The starting design is a 73-residue minibinder that rests its second and third helices against a CHRD domain-containing protein from Alphaproteobacteria.

Target sequence: MVFAALVGATALAGCATVEETAVQATTTTYTAQLTGAQEVGGGDPDGSATAEVSVAKNLDRVCYNVHDIQGIGPITGAHIHRGAMGENGPPVITLEKAPEGGFQGCVGAPEWLQDAMKANFTDYYVNLHTGEYPNGAIRGQLGM

Starting binder: QNFDFSNLDPDDEEDFEEMFEKYLEQNGLEASYEAGIKFAEDYMEEIGDLFAADKAWDMMEKYLAKEKKKKKQ

Helix 2 lies along the target's loop from Asn88 to Pro91 and reaches Val92 and Trp112. Helix 3 covers the target's strand residues His79, Thr94 and His129, and the loop at Pro134 and Asn135. Every structure and binding effect described here is computed, not measured. Each mutant is built on the best design so far, the current lead, and compared with it.

Problem: Binder Glu34, in helix 2, packs against and hydrogen-bonds to target Trp112. Binder Asp54, in helix 3, touches target His79 and hydrogen-bonds to His129. What does E34Y/D54N do?

Solution: The pair is predicted to be damaging and is dropped. No reliable binding pose emerges. Either lost carboxylate may matter as a hydrogen-bond acceptor, but the edits cannot be judged separately.

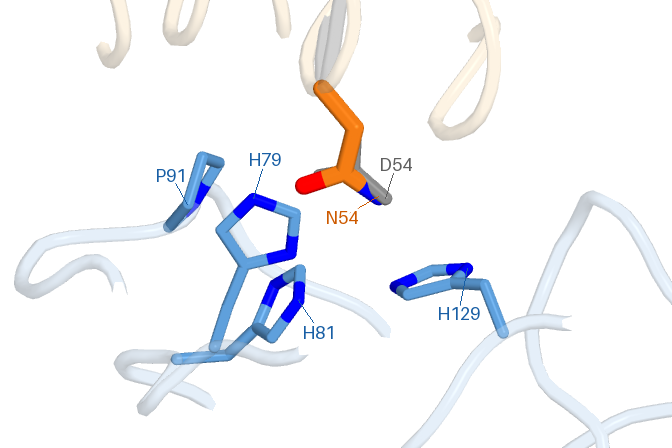
D54N is laid onto the earlier pose near target His79 and His129, with the old side chain gray, the new one orange and target residues blue. In every panel, a dashed line is a polar contact in that particular model; the text follows the consensus of the predictions, so the two can differ.

Problem: Binder Glu46, in helix 2, has no lasting target contact. Binder Trp57, in helix 3, lies against target Pro91 and Val92 and hydrogen-bonds to Thr94. How does E46Q/W57F fare?

Solution: This mutant is predicted to be advantageous and becomes the current lead. Gln46 stays off the target, while Phe57 touches Pro91, Val92 and now Ile93. Binder Asp58 picks up a hydrogen bond to target Thr94, and binder Met44 reaches target Gly89. The smaller ring may fit this nonpolar patch better, though E46Q could contribute.

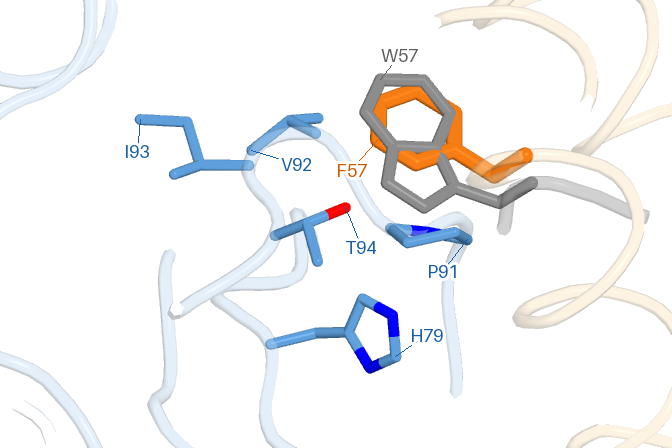
W57F is shown with target Pro91, Val92, Ile93 and Thr94.

Problem: In helix 2, binder Ile37 sits among target Pro90, Val92 and Trp112. What follows from I37K?

Solution: The edit is predicted to be severely damaging, so isoleucine stays. The binder can no longer be placed with confidence, probably because burying a charge among nonpolar side chains costs lysine its water without supplying a partner.

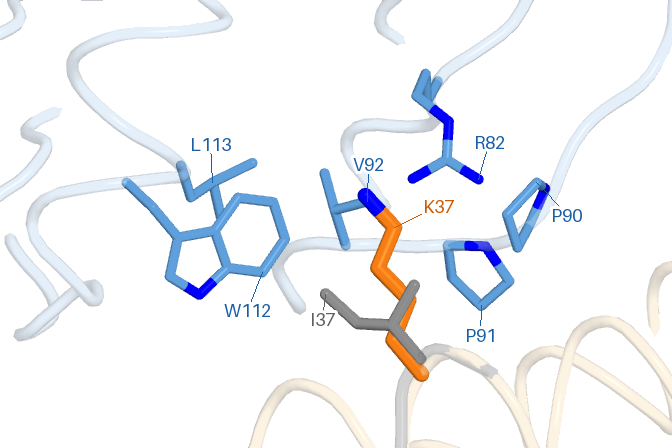
I37K is overlaid on the earlier pose beside target Pro90, Val92 and Trp112.

Problem: Also in helix 2, binder Tyr33 hydrogen-bonds to the backbone of target Val92 and touches Pro110. Binder Glu41 forms a salt bridge with target Arg82 and touches Pro90. What is the effect of Y33F/E41R?

Solution: Together they are predicted to be highly damaging, and the current lead stands. No dependable pose is found. Phenylalanine lacks the bonding hydroxyl, and arginine would face another positive charge; either or both could be responsible.

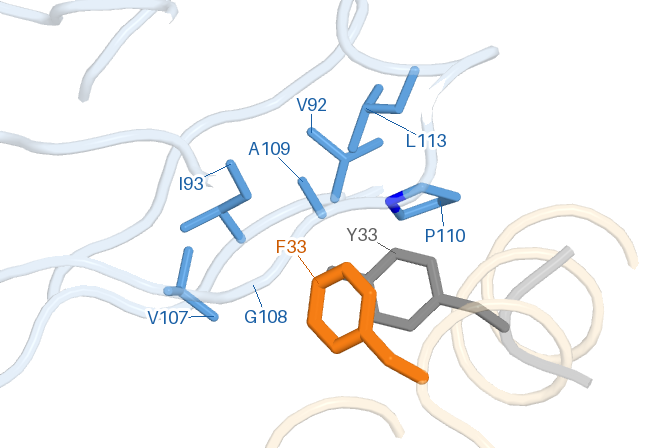
Y33F appears with target Val92, Pro110 and Leu113.

Problem: Binder Met44, in helix 2, rests on target Gly89 and Pro90, while binder Phe57 covers target Pro91, Val92 and Ile93. How does M44I/F57L compare?

Solution: It is predicted to be strongly damaging and is discarded. The bound arrangement becomes uncertain. Both replacements are hydrophobic, which suggests that shape matters at one or both sites.

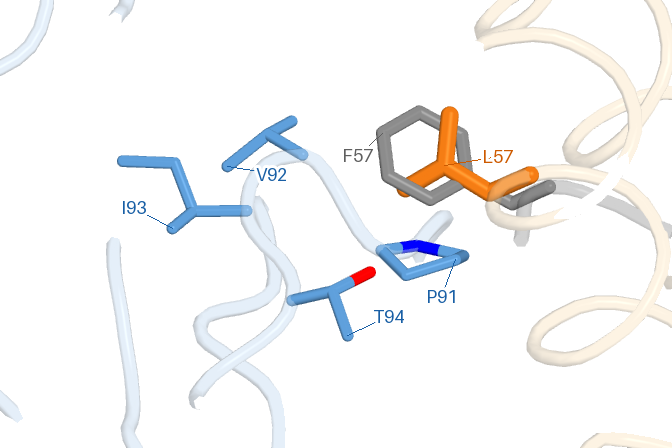
F57L is drawn against target Pro91, Val92 and Ile93.

Problem: In the current lead, binder Phe51 of helix 3 leans on target Pro134. What happens with F51N?

Solution: The swap is predicted to be advantageous and is carried forward. Asn51 still touches Pro134 and recovers the starting design's backbone hydrogen bond to target Asn135. Binder Tyr33 also gains packing against target Val92. A smaller, polar residue may let the backbone settle more easily beside this loop.

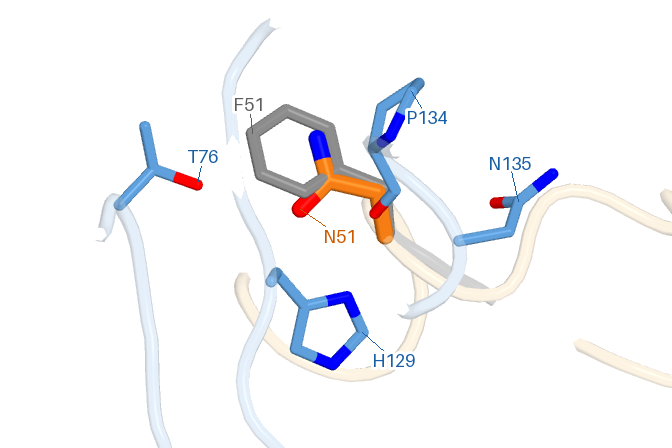
F51N is shown near target Pro134 and Asn135.

Problem: In helix 3, binder Leu50 contacts target Asn88 and Asn135, whereas binder Ala56 has no regular target partner. What does L50N/A56L bring?

Solution: Predicted to be advantageous, the pair joins the current lead. Asn50 packs against Asn88 only, and Leu56 makes no stable target contact, so the contacts do not explain the gain. A polar residue may suit the target's asparagines, or Leu56 may steady the binder itself.

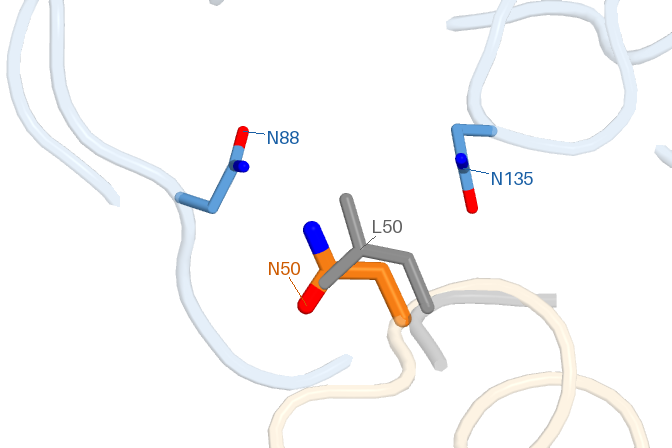
L50N is pictured with target Asn88 and Asn135.

Problem: Binder Glu61, in helix 3, hydrogen-bonds to target Thr94. How does E61L turn out?

Solution: Leucine is predicted to be advantageous and is kept. It only grazes Thr94, while binder Tyr33 gains contact with target Leu113. The glutamate may be dispensable because binder Asp58 already bonds to Thr94, though the source of the gain is unclear.

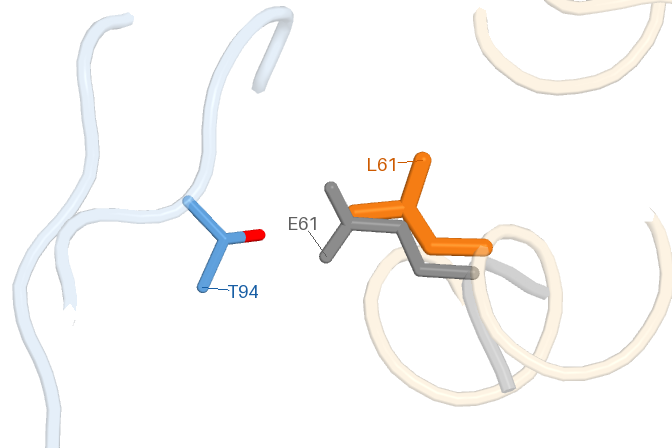
E61L is shown beside target Thr94.

Problem: Binder Asp15, in helix 1, has no sustained contact with the target. Does D15N matter?

Solution: The edit is predicted to be tolerated, with essentially no change, and is not adopted. Asn15 is also away from the interface, which probably explains why the lost charge matters little.

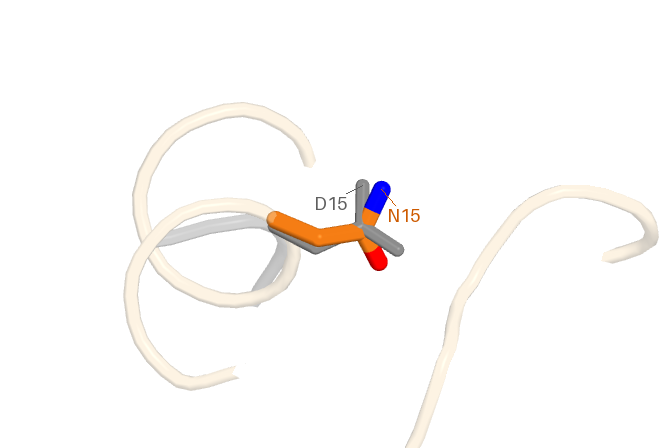
D15N is shown with no target residue near enough to draw.

Problem: Binder Met44 now spans target Asn88, Gly89 and Pro90, and binder Asn50 just brushes target Asn88 and Asn135. What comes of M44I/N50H?

Solution: This combination is predicted to be damaging, and neither edit is kept. His50 packs against Asn88, but Ile44 retains only Pro90. Short, branched isoleucine probably cannot follow the loop as methionine does, although histidine may share the blame.

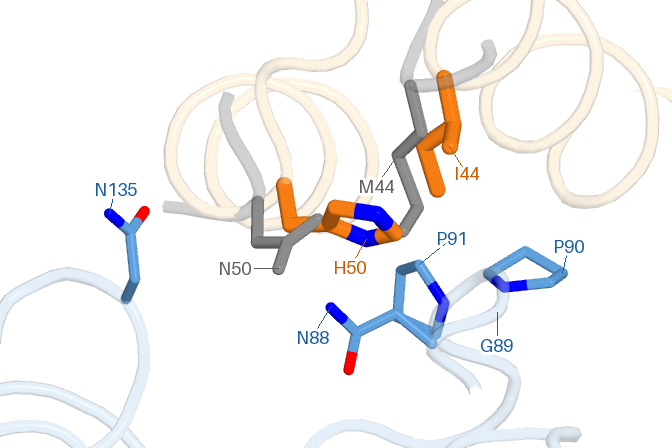
M44I/N50H appears with target Asn88, Gly89, Pro90 and Asn135.

Problem: Binder Asn50 makes only glancing contact with target Asn88 and Asn135. What if N50Q lengthens it by one carbon?

Solution: The longer amide is predicted to be damaging, so Asn50 remains. Gln50 packs against target His81 and Asn88 and hydrogen-bonds to Tyr125 and the Asn135 backbone. Binder Asp54 gains a hydrogen bond to target His81, but binder Tyr33 loses target Leu113. The new bonds may not repay the cost of dehydrating and immobilizing polar groups. Added contacts alone do not guarantee a better design.

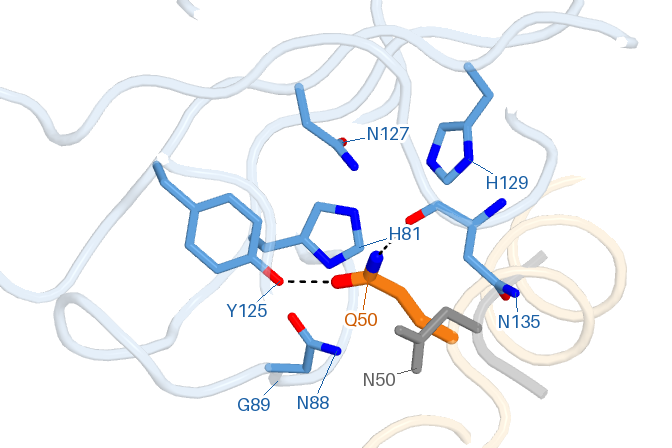
N50Q is shown among target His81, Asn88, Tyr125 and Asn135.

Problem: Binder Met59 belongs to helix 3 and has no consistent target contact. What does M59H change?

Solution: Very little: it is predicted to be tolerated, and the current lead keeps methionine. His59 finds no steady partner either, suggesting that this position lies outside the helix's binding face.

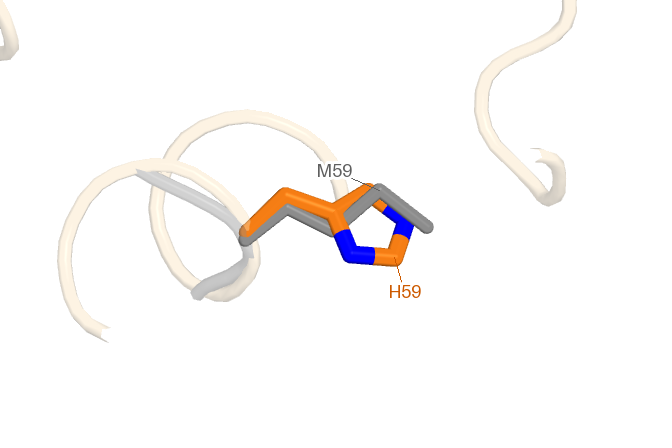
M59H is pictured with no target residue within drawing range.

Problem: Binder Glu17, in helix 1, does not persistently touch the target. How does E17A fare?

Solution: Alanine is predicted to be tolerated, leaving the design about level, and is not carried forward. Ala17 likewise stays clear of the target, so there is probably no interaction to lose.

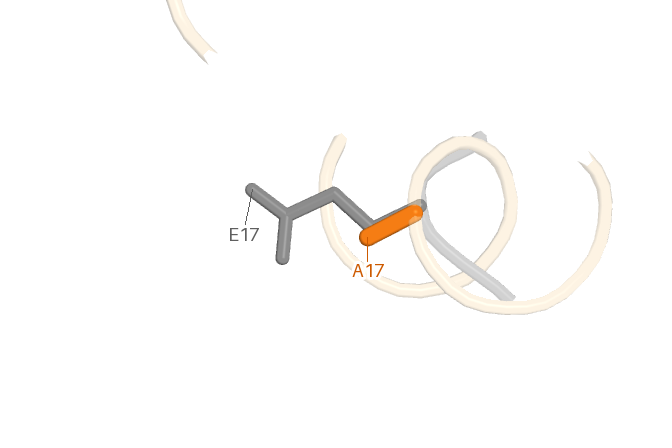
E17A appears with no target residue close enough to include.

Problem: Binder Met44 runs along target Asn88, Gly89 and Pro90. What is the result of M44F?

Solution: The ring is predicted to be severely damaging, and methionine is retained. Phe44 touches only Asn88. As with isoleucine, coverage of the loop shrinks, suggesting that this site needs a flexible, unbranched chain.

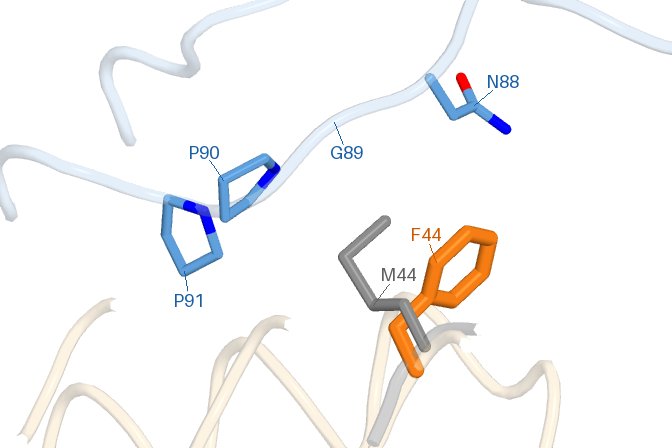
M44F is drawn beside target Asn88, Gly89, Pro90 and Pro91.

Problem: Binder Asn51 touches target Pro134 and makes a backbone hydrogen bond to Asn135. Binder Asp58, further along helix 3, hydrogen-bonds to target His79 and Thr94. Where does N51S/D58L leave the design?

Solution: The mutant is predicted to be highly damaging and is set aside. It yields no trustworthy pose. Leucine cannot make aspartate's side-chain bonds, whereas serine could keep a backbone bond, so D58L is the likelier cause, though it is not tested alone.

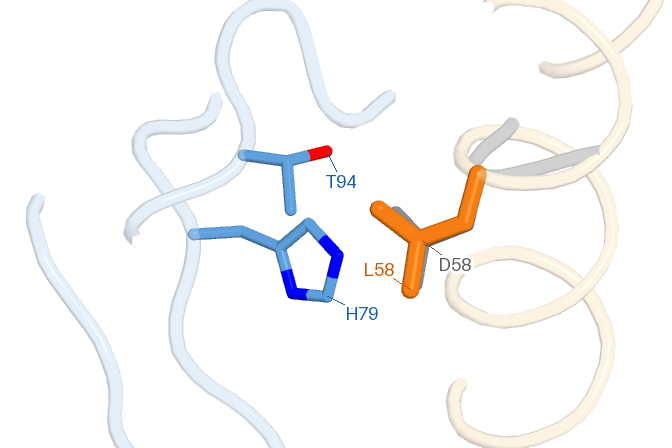
D58L is superimposed on the earlier pose next to target His79 and Thr94.

Problem: Binder Ala53, in helix 3, lightly contacts target Pro91. What does A53H do?

Solution: Histidine here is predicted to be strongly damaging, so alanine stays. His53 packs against Pro91, but binder Ala40 loses its contact with that proline, and binder Met44 loses target Pro90. The added bulk probably wedges helix 2 away from the loop.

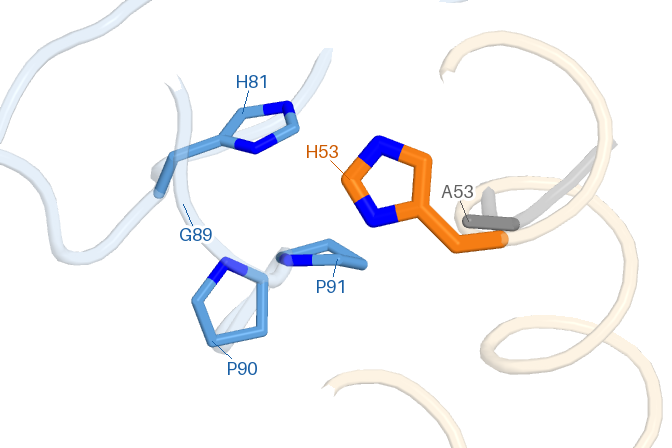
A53H is shown with target His81, Gly89, Pro90 and Pro91.

The best design overall carries E46Q/L50N/F51N/A56L/W57F/E61L. Relative to the start, this set is predicted to be strongly advantageous, and its interface is modelled with confidence.

Final binder: QNFDFSNLDPDDEEDFEEMFEKYLEQNGLEASYEAGIKFAEDYMEQIGDNNAADKLFDMMLKYLAKEKKKKKQ

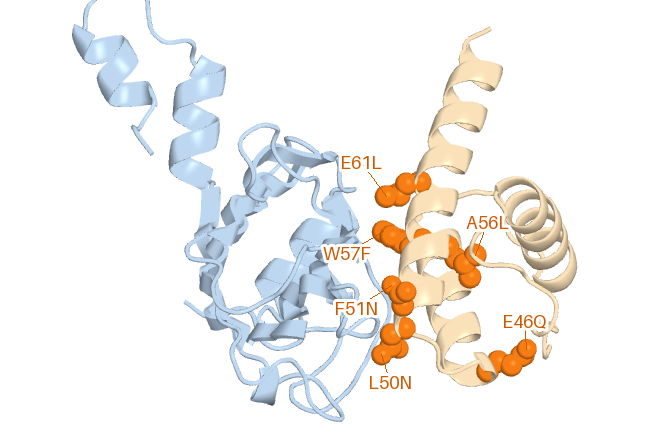
The whole final complex is shown with the target pale blue, the binder pale orange and side chains that differ from the start as orange spheres.

For this target, the predictions favor a closely fitted nonpolar center. Binder Ile37 sits against target Pro90, Val92 and Trp112, binder Phe57 covers target Pro91 through Ile93, and flexible binder Met44 follows target Asn88 through Pro90. Alanines at binder positions 40 and 53 appear to leave room for target Pro91.

Around that center, the favored design keeps matched polar groups, although these are tested only in paired edits: binder Tyr33 bonds to the target's Val92 backbone, Glu41 to target Arg82, Asp54 to target His129, and Asp58 to target His79 and Thr94. Binder Glu34 rests on target Trp112. Compact asparagines suit binder positions 50 and 51, and leucine is preferred to glutamate at 61.

The predictions disfavor lysine at binder position 37, an aromatic ring at 44, a longer amide at 50 and bulk at 53, and they suggest caution with any new contact that displaces existing nonpolar packing.